# Designing a minibinder against a bacterial nitroreductase

The binder covers a stretch of this bacterial nitroreductase made of loops, strands and pieces of helix, where charged side chains lie alongside histidines and tryptophans.

Target sequence: MTSATDLHGAPHVARYLETDGEDGFYWRNGTTILILFTTGRKSGEERSHALIFREHGNAYLVVASKGGTDAPPAWFVNLQADPSVEVQIKGERFRATARVATSAEKPEMWAKMTEVWPDYDEYQKKTDREIPVVVLERA

The starting design is an 84-residue minibinder with two helices: QHQQQQQEIEEMQRLFNELLQELREVIERKKQRKALRQRLAASAQNQEDKAQVARLADQEDEDDDEIEDIQAMLRWIYYRYLAQ

The two are predicted to dock like this:
Amino acid sequence: MTSATDLHGAPHVARYLETDGEDGFYWRNGTTILILFTTGRKSGEERSHALIFREHGNAYLVVASKGGTDAPPAWFVNLQADPSVEVQIKGERFRATARVATSAEKPEMWAKMTEVWPDYDEYQKKTDREIPVVVLERA
Amino acid sequence: QHQQQQQEIEEMQRLFNELLQELREVIERKKQRKALRQRLAASAQNQEDKAQVARLADQEDEDDDEIEDIQAMLRWIYYRYLAQ
């Protein structure tokens, strides 16, 4: 059986939800994971993703990098169409509102994310798109 | 200590190989999903068919994301553990 720290994508989400994050909350390089639930903008159905996050005040930060490609990840497009999302951290699932960090907020928030995953800076170098930080606020 | 470092490299090599296989599987899954969506879109005449087309379109976008995520993980493992 593969450890959740070696998983990604849908298998990672499944293990996380099955164990209330006891397997899957901690991930590679000491990062921590939340599950983001968005509404698929084409189907209207729930989609879920395991994402590296950091706390910032009472909010949670995630990065919409897609490895430095020019296109945003599907979950980012989903939450722009419907910012009413749900988040699960360990065993707690709650409603949240998603928003993109403002230009004033982004430098500090970006620095916080690069502390745990420095490769975000390398991803930014690969694209002319300004990679967003998404702020998840409890609803 | 040296044994711990060698064990970690061996674990990362195993993970790298598993991710390569997974990458092939995701690419094939996207191909099959796209073919199904195109077939259903050509014959869609009711709301259920249209819903399935939309569901497949969402899933294909996520397949694209997964392909990019796997490729990023492959690069991460390679540069940190496997390149000599």

Nothing here has been tested at the bench, so all structures and effects on binding are computed predictions. Each trial mutates the current lead, meaning the best design so far. Mutated positions always belong to the binder.

## Trial 1

Q: How does the leucine 15 to phenylalanine variant fare against the current lead?

A: It is predicted to fare about equally. Leu15, in the first helix, only grazes the target's Arg28. The larger phenylalanine rests against both Arg28 and Asp6, but the added contact brings no evident benefit, and leucine stays.

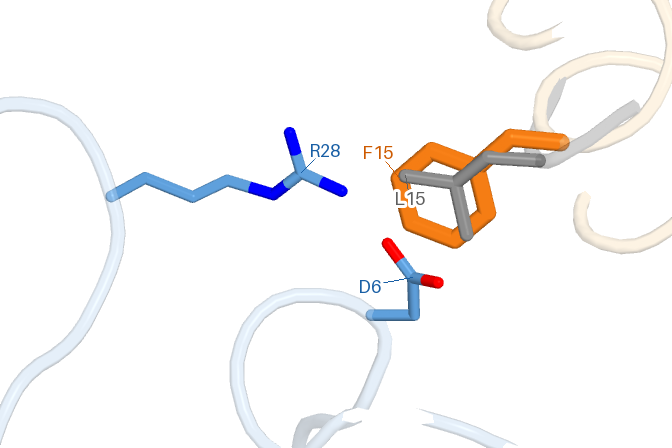
Leucine 15 to phenylalanine near the target's Asp6 and Arg28, with the old side chain in gray, the new one in orange and target residues in blue. Each close-up shows one of several predicted models, with close polar atoms joined by dashes; the text follows the consensus of the predictions, so the two can differ.

## Trial 2

Q: How does glutamate 66 to lysine stack up against the current lead on binding?

A: Far behind it in the prediction. The binder's Glu66, in the second helix, lightly touches the target's His8. With lysine there, the model cannot place the binder reliably. So small a contact does not explain the loss, though a positive charge may be unwelcome on a target surface rich in arginine and lysine. The mutation is dropped.

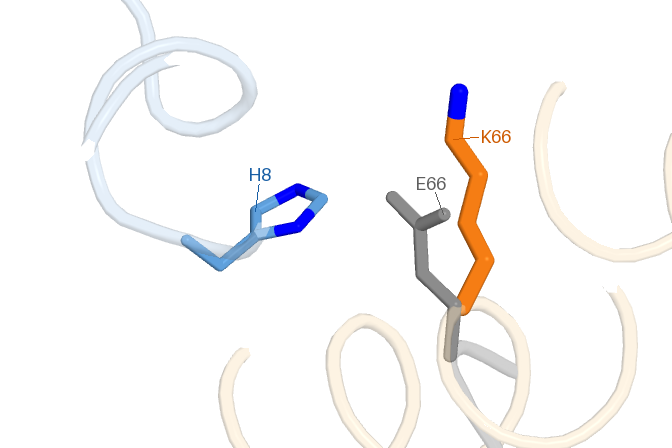
Glutamate 66 to lysine beside the target's His8.

## Trial 3

Q: What happens to binding when aspartate 58 is changed to glutamine?

A: It is predicted to fall sharply. Asp58, in the second helix, lies against the target's Gly40 and Lys42, and hydrogen bonds to the backbone of Lys42 and Ser43 and to the Ser43 side chain. The glutamine variant has no dependable bound arrangement. A short, charged carboxylate probably fits this loop in a way that a longer, neutral amide cannot, so aspartate is kept.

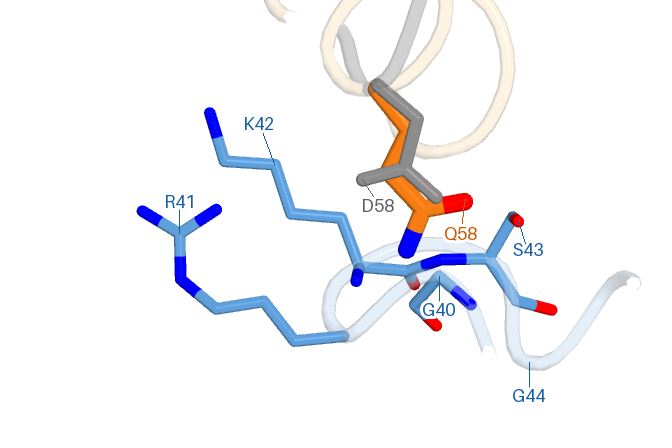
Aspartate 58 to glutamine, overlaid on the earlier design's pose, with the target's Gly40 through Gly44.

## Trial 4

Q: What does methionine 73 to phenylalanine do to the strength of the complex?

A: It strengthens the modelled complex. Met73, in the second helix, sits against the target's His8 and Trp27. Phenylalanine keeps both and reaches Arg28, probably because a flat, rigid ring suits these planar side chains. Elsewhere, the binder's Met12 settles against Arg28, and its Asp65 trades packing on the target's Lys66 for packing on Ala74. This variant becomes the current lead.

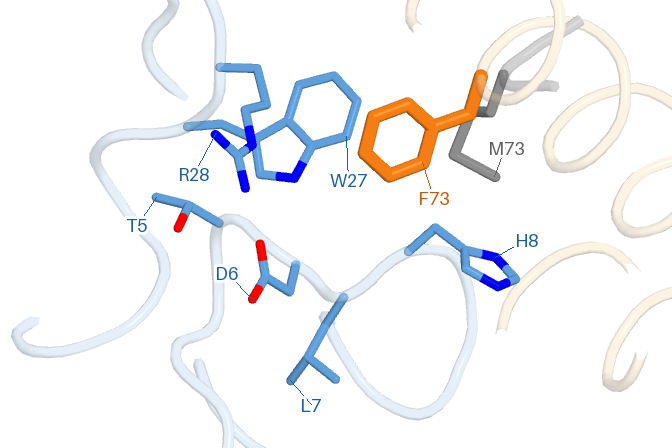
Methionine 73 to phenylalanine among the target's His8, Trp27 and Arg28.

## Trial 5

Q: I need a binder at least as good as the current lead. Does glutamate 66 to histidine clear that bar?

A: No, it is predicted to fall short. Histidine brushes the target's His8 much as glutamate does, so the contacts offer no explanation. Taken with the lysine result, this suggests that the negative charge matters, with removal costing less than reversal. Glutamate stays.

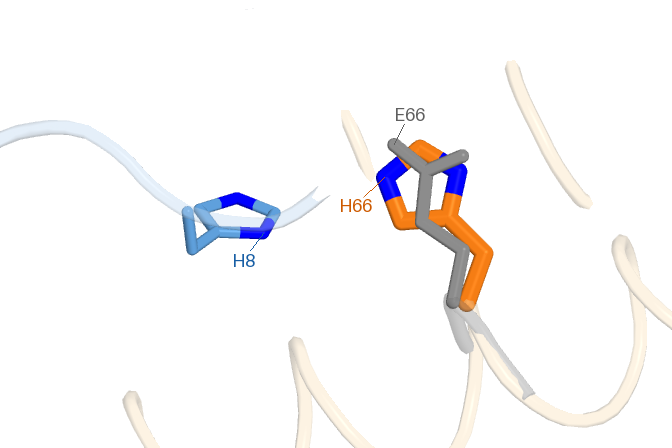
Glutamate 66 to histidine next to the target's His8.

## Trial 6

Q: Does the variant combining glutamate 62 to leucine with tryptophan 76 to leucine lose affinity?

A: Yes, predicted affinity drops steeply. In the second helix, Glu62 forms a salt bridge with the target's Arg47 and a hydrogen bond with His49, while Trp76 lies against Arg28, Asn29 and Trp117. The variant yields no trustworthy model of the complex. Leucine offers neither a carboxylate nor a broad ring, so either mutation could be responsible. Both are discarded.

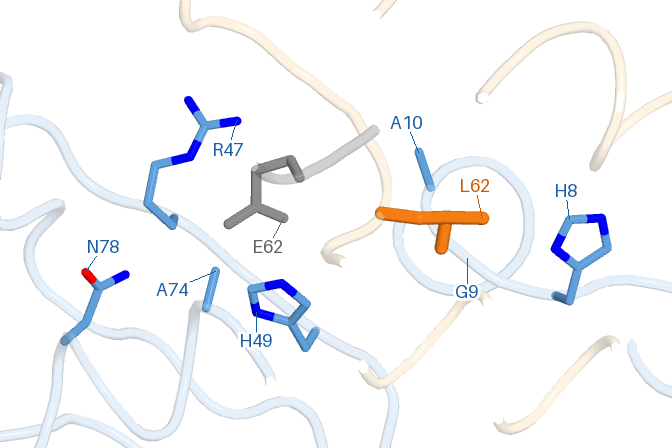
Glutamate 62 to leucine, overlaid on the earlier design's pose, near the target's Arg47 and His49.

## Trial 7

Q: How does glutamate 62 to valine, together with arginine 80 to alanine, fare against the current lead?

A: It fares worse in the model. Val62 only skims the target's Arg47, giving up the salt bridge and the hydrogen bond to His49. Ala80, near the end of the second helix, loses the arginine's faint contact with Asn29. The binder's Ala54 and Arg55 gain packing on Lys42 and Ser43, respectively. Losing the acid is the likelier cause, although the pairing leaves that unproven, and neither mutation is kept.

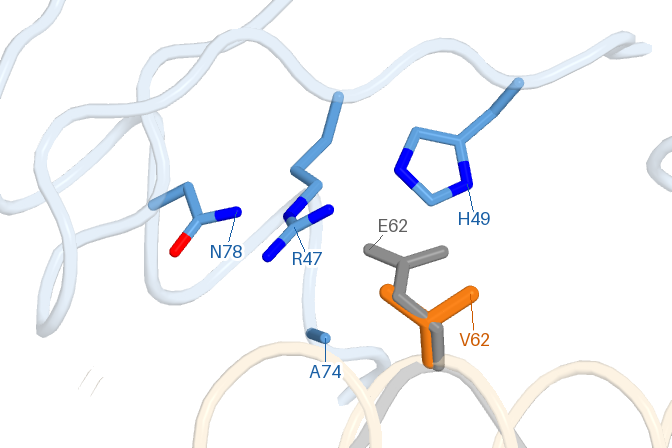
Glutamate 62 to valine near the target's Arg47 and His49.

## Trial 8

Q: How does phenylalanine 73 to tryptophan stack up against the current lead?

A: Its predicted binding is far behind. Tryptophan retains the contacts with the target's His8, Trp27 and Arg28 and adds Trp117, while the binder's Met12 loses its packing on Arg28. The larger ring may crowd a space that phenylalanine fills comfortably. Touching more of the target does not guarantee a better fit, and Phe73 remains.

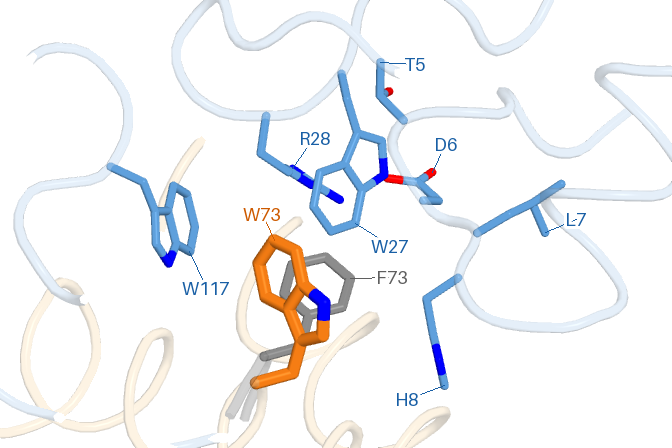
Phenylalanine 73 to tryptophan among the target's His8, Trp27, Arg28 and Trp117.

## Trial 9

Q: What happens to binding with glutamine 59 to tyrosine plus aspartate 65 to isoleucine?

A: It is expected to go down a long way. In the second helix, Gln59 just reaches the target's Arg47. Asp65 does much more, forming a salt bridge with the target's Lys66, resting on Pro73 and Ala74, and hydrogen bonding to the Ala74 backbone. The model finds no convincing placement for the variant. Isoleucine can make neither polar interaction, which makes it the main suspect, but the bulky tyrosine could contribute. Both are dropped.

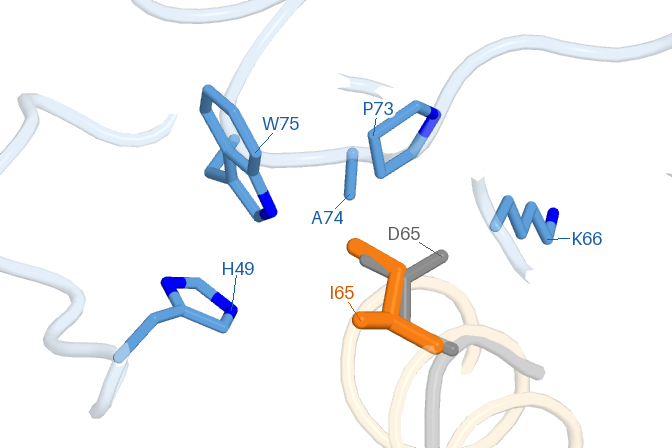
Aspartate 65 to isoleucine, overlaid on the earlier design's pose, with the target's Lys66, Pro73 and Ala74.

## Trial 10

Q: What does glutamate 62 to aspartate do to the strength of the complex?

A: It is predicted to strengthen it. Aspartate keeps the salt bridge to the target's Arg47 and the hydrogen bond to His49, though it no longer packs along Arg47. The binder's Ala72 also comes to rest on Tyr123. A shorter acid may make the same bonds with less flexibility to give up, or let the helix seat better. This becomes the current lead.

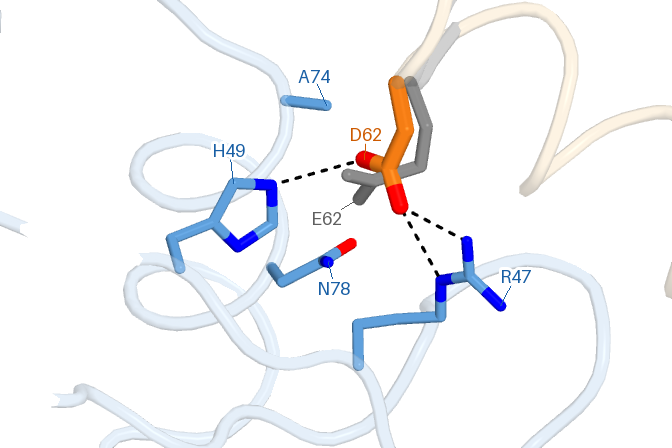
Glutamate 62 to aspartate with the target's Arg47 and His49.

## Trial 11

Q: Is glutamate 22 to serine, combined with tyrosine 79 to arginine, at least as good as the current lead?

A: Yes, and it is predicted to surpass it. In the first helix, Glu22 packs against and hydrogen bonds to the target's His8, which serine merely brushes. In the second, Tyr79 has no lasting contact, whereas arginine forms a salt bridge with the target's Asp119. The binder's Glu66 also gains packing on Gly9. The new charge pair is a plausible source of the gain, but neither mutation is tested alone. Both pass into the current lead.

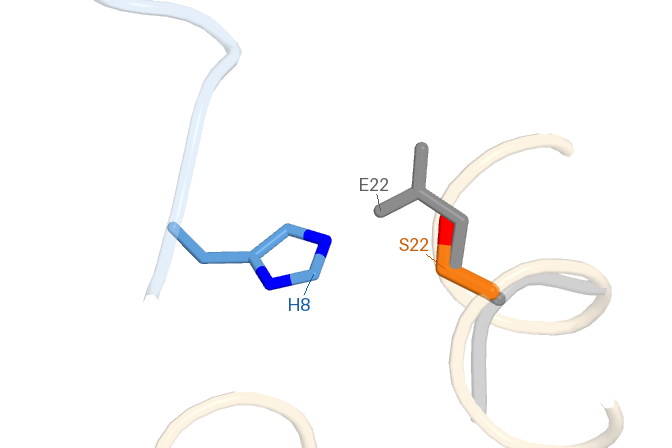
Glutamate 22 to serine beside the target's His8.

## Trial 12

Q: Does the variant with histidine 2 to threonine and glutamate 18 to tryptophan lose affinity?

A: No, predicted affinity is about preserved. Both positions are in the first helix, and neither original residue holds a contact with the target. Thr2 makes none either, while Trp18 skims Asp6, Leu7 and His8, and the binder's Glu66 picks up packing on His8. Such glancing contacts probably bury too little surface to matter. The current lead is unchanged.

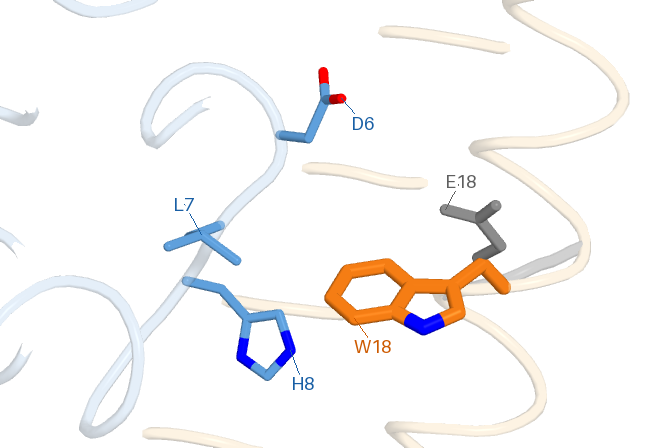
Glutamate 18 to tryptophan near the target's Asp6, Leu7 and His8.

## Trial 13

Q: How does leucine 19 to glutamine, with serine 22 to leucine, fare against the current lead?

A: About equally, according to the model. Leu19, in the first helix, leans on the target's His8, while glutamine hydrogen bonds to His8 and to the Asp6 backbone. Leu22 touches His8 as lightly as serine does. The binder's Glu66 and Phe73 gain packing on His8, but its Glu18 comes close to the similarly charged Asp6. These gains and costs may cancel, and neither mutation is adopted.

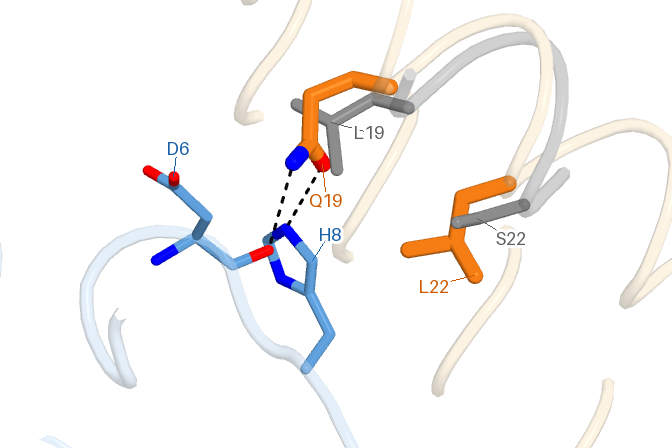
Leucine 19 to glutamine and serine 22 to leucine, with the target's Asp6 and His8.

## Trial 14

Q: How does glutamate 11 to asparagine plus glutamine 59 to glutamate stack up against the current lead?

A: Roughly level in predicted binding. Position 11, in the first helix, makes no regular contact with either side chain. Glu59 could in principle pair with the target's Arg47, but it only grazes it, as glutamine does. The binder's Glu66 shifts its packing from Gly9 to His8. An extra acid seems to add little without a well-placed partner, and the pair is left out.

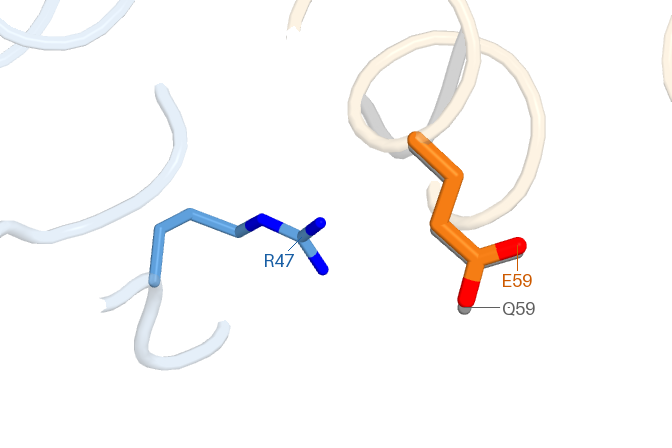
Glutamine 59 to glutamate near the target's Arg47.

## Trial 15

Q: What happens to binding when arginine 14 is changed to leucine?

A: It likely stays put, by the model's estimate. Neither residue at this first-helix position engages the target, which probably explains why swapping a charge for a hydrophobic group matters so little. Arginine stays.

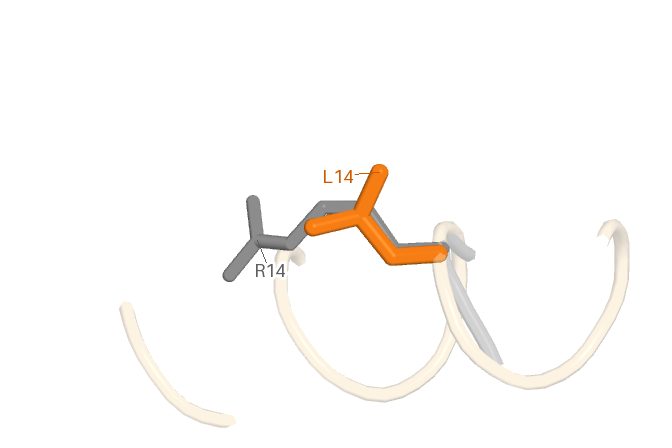
Arginine 14 to leucine, with no target residue close enough to draw.

## Trial 16

Q: What does arginine 80 to leucine do to the strength of the complex?

A: Nothing notable is predicted. Arg80 has only a fleeting brush with the target's Asn29, and leucine loses it at no apparent cost. This supports, without proving, the idea that valine caused the decline in trial 7. The current lead keeps its arginine.

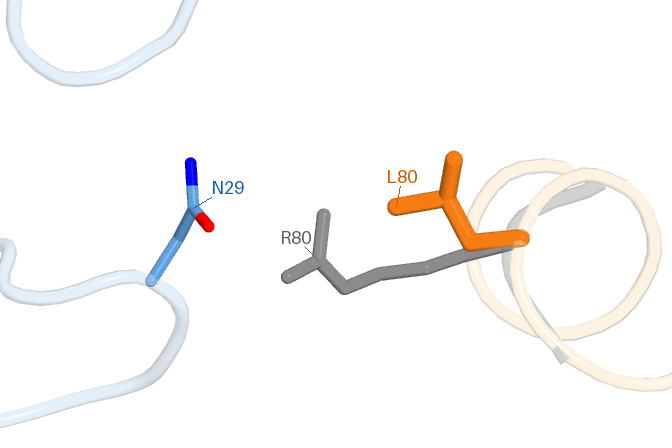
Arginine 80 to leucine near the target's Asn29.

## Trial 17

Q: Does arginine 80 to threonine give a binder at least as good as the current lead?

A: Yes, it roughly matches it in the prediction. Threonine also loses touch with the target's Asn29, and the binder's Glu66 stops packing on Gly9. Position 80 appears to tolerate small polar, hydrophobic and charged side chains alike. With no gain, the mutation is not carried forward.

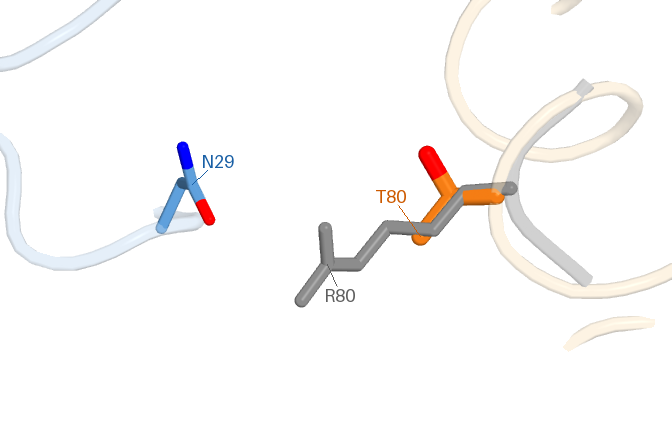
Arginine 80 to threonine near the target's Asn29.

## What this target wants

The best design overall comes from trial 11: QHQQQQQEIEEMQRLFNELLQSLREVIERKKQRKALRQRLAASAQNQEDKAQVARLADQEDDDDDEIEDIQAFLRWIYRRYLAQ

It carries methionine 73 to phenylalanine, glutamate 62 to aspartate, glutamate 22 to serine and tyrosine 79 to arginine. It is predicted to bind far better than the starting design, with a confidently modelled interface.

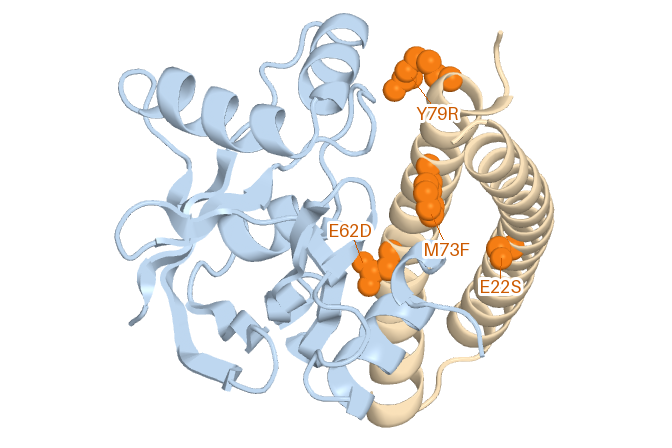
The final complex, with the target in pale blue, the binder in pale orange and the side chains that differ from the start as orange spheres.

The predictions favor a row of acids along the binder's second helix. Asp58 hydrogen bonds into the target's Lys42 and Ser43 loop, Asp61 pairs with Arg41 and Lys42, Asp62 with Arg47 and His49, and Asp65 with Lys66. The binder's Glu66 hydrogen bonds to His8 in the final model. At position 62, aspartate is preferred to glutamate.

Farther along, the favored residues are aromatic: Phe73 against the target's Asp6, Trp27 and Arg28, and Trp76 against Arg28, Asn29 and Trp117. Arginines flank this region, with Arg55 pairing with the target's Glu45 and Arg79 with Asp119. The contributions of positions 55, 61, 65, 76 and 79 are inferred from contacts or paired mutations only. The first helix adds light packing through Leu15 and Leu19, and the changes tried at 14, 15 and 80 alone make little difference.

The predictions argue against glutamine at 58, lysine or histidine at 66, a ring as large as tryptophan at 73 and, less certainly, hydrophobic replacements for the acids at 62 and 65 or leucine at 76.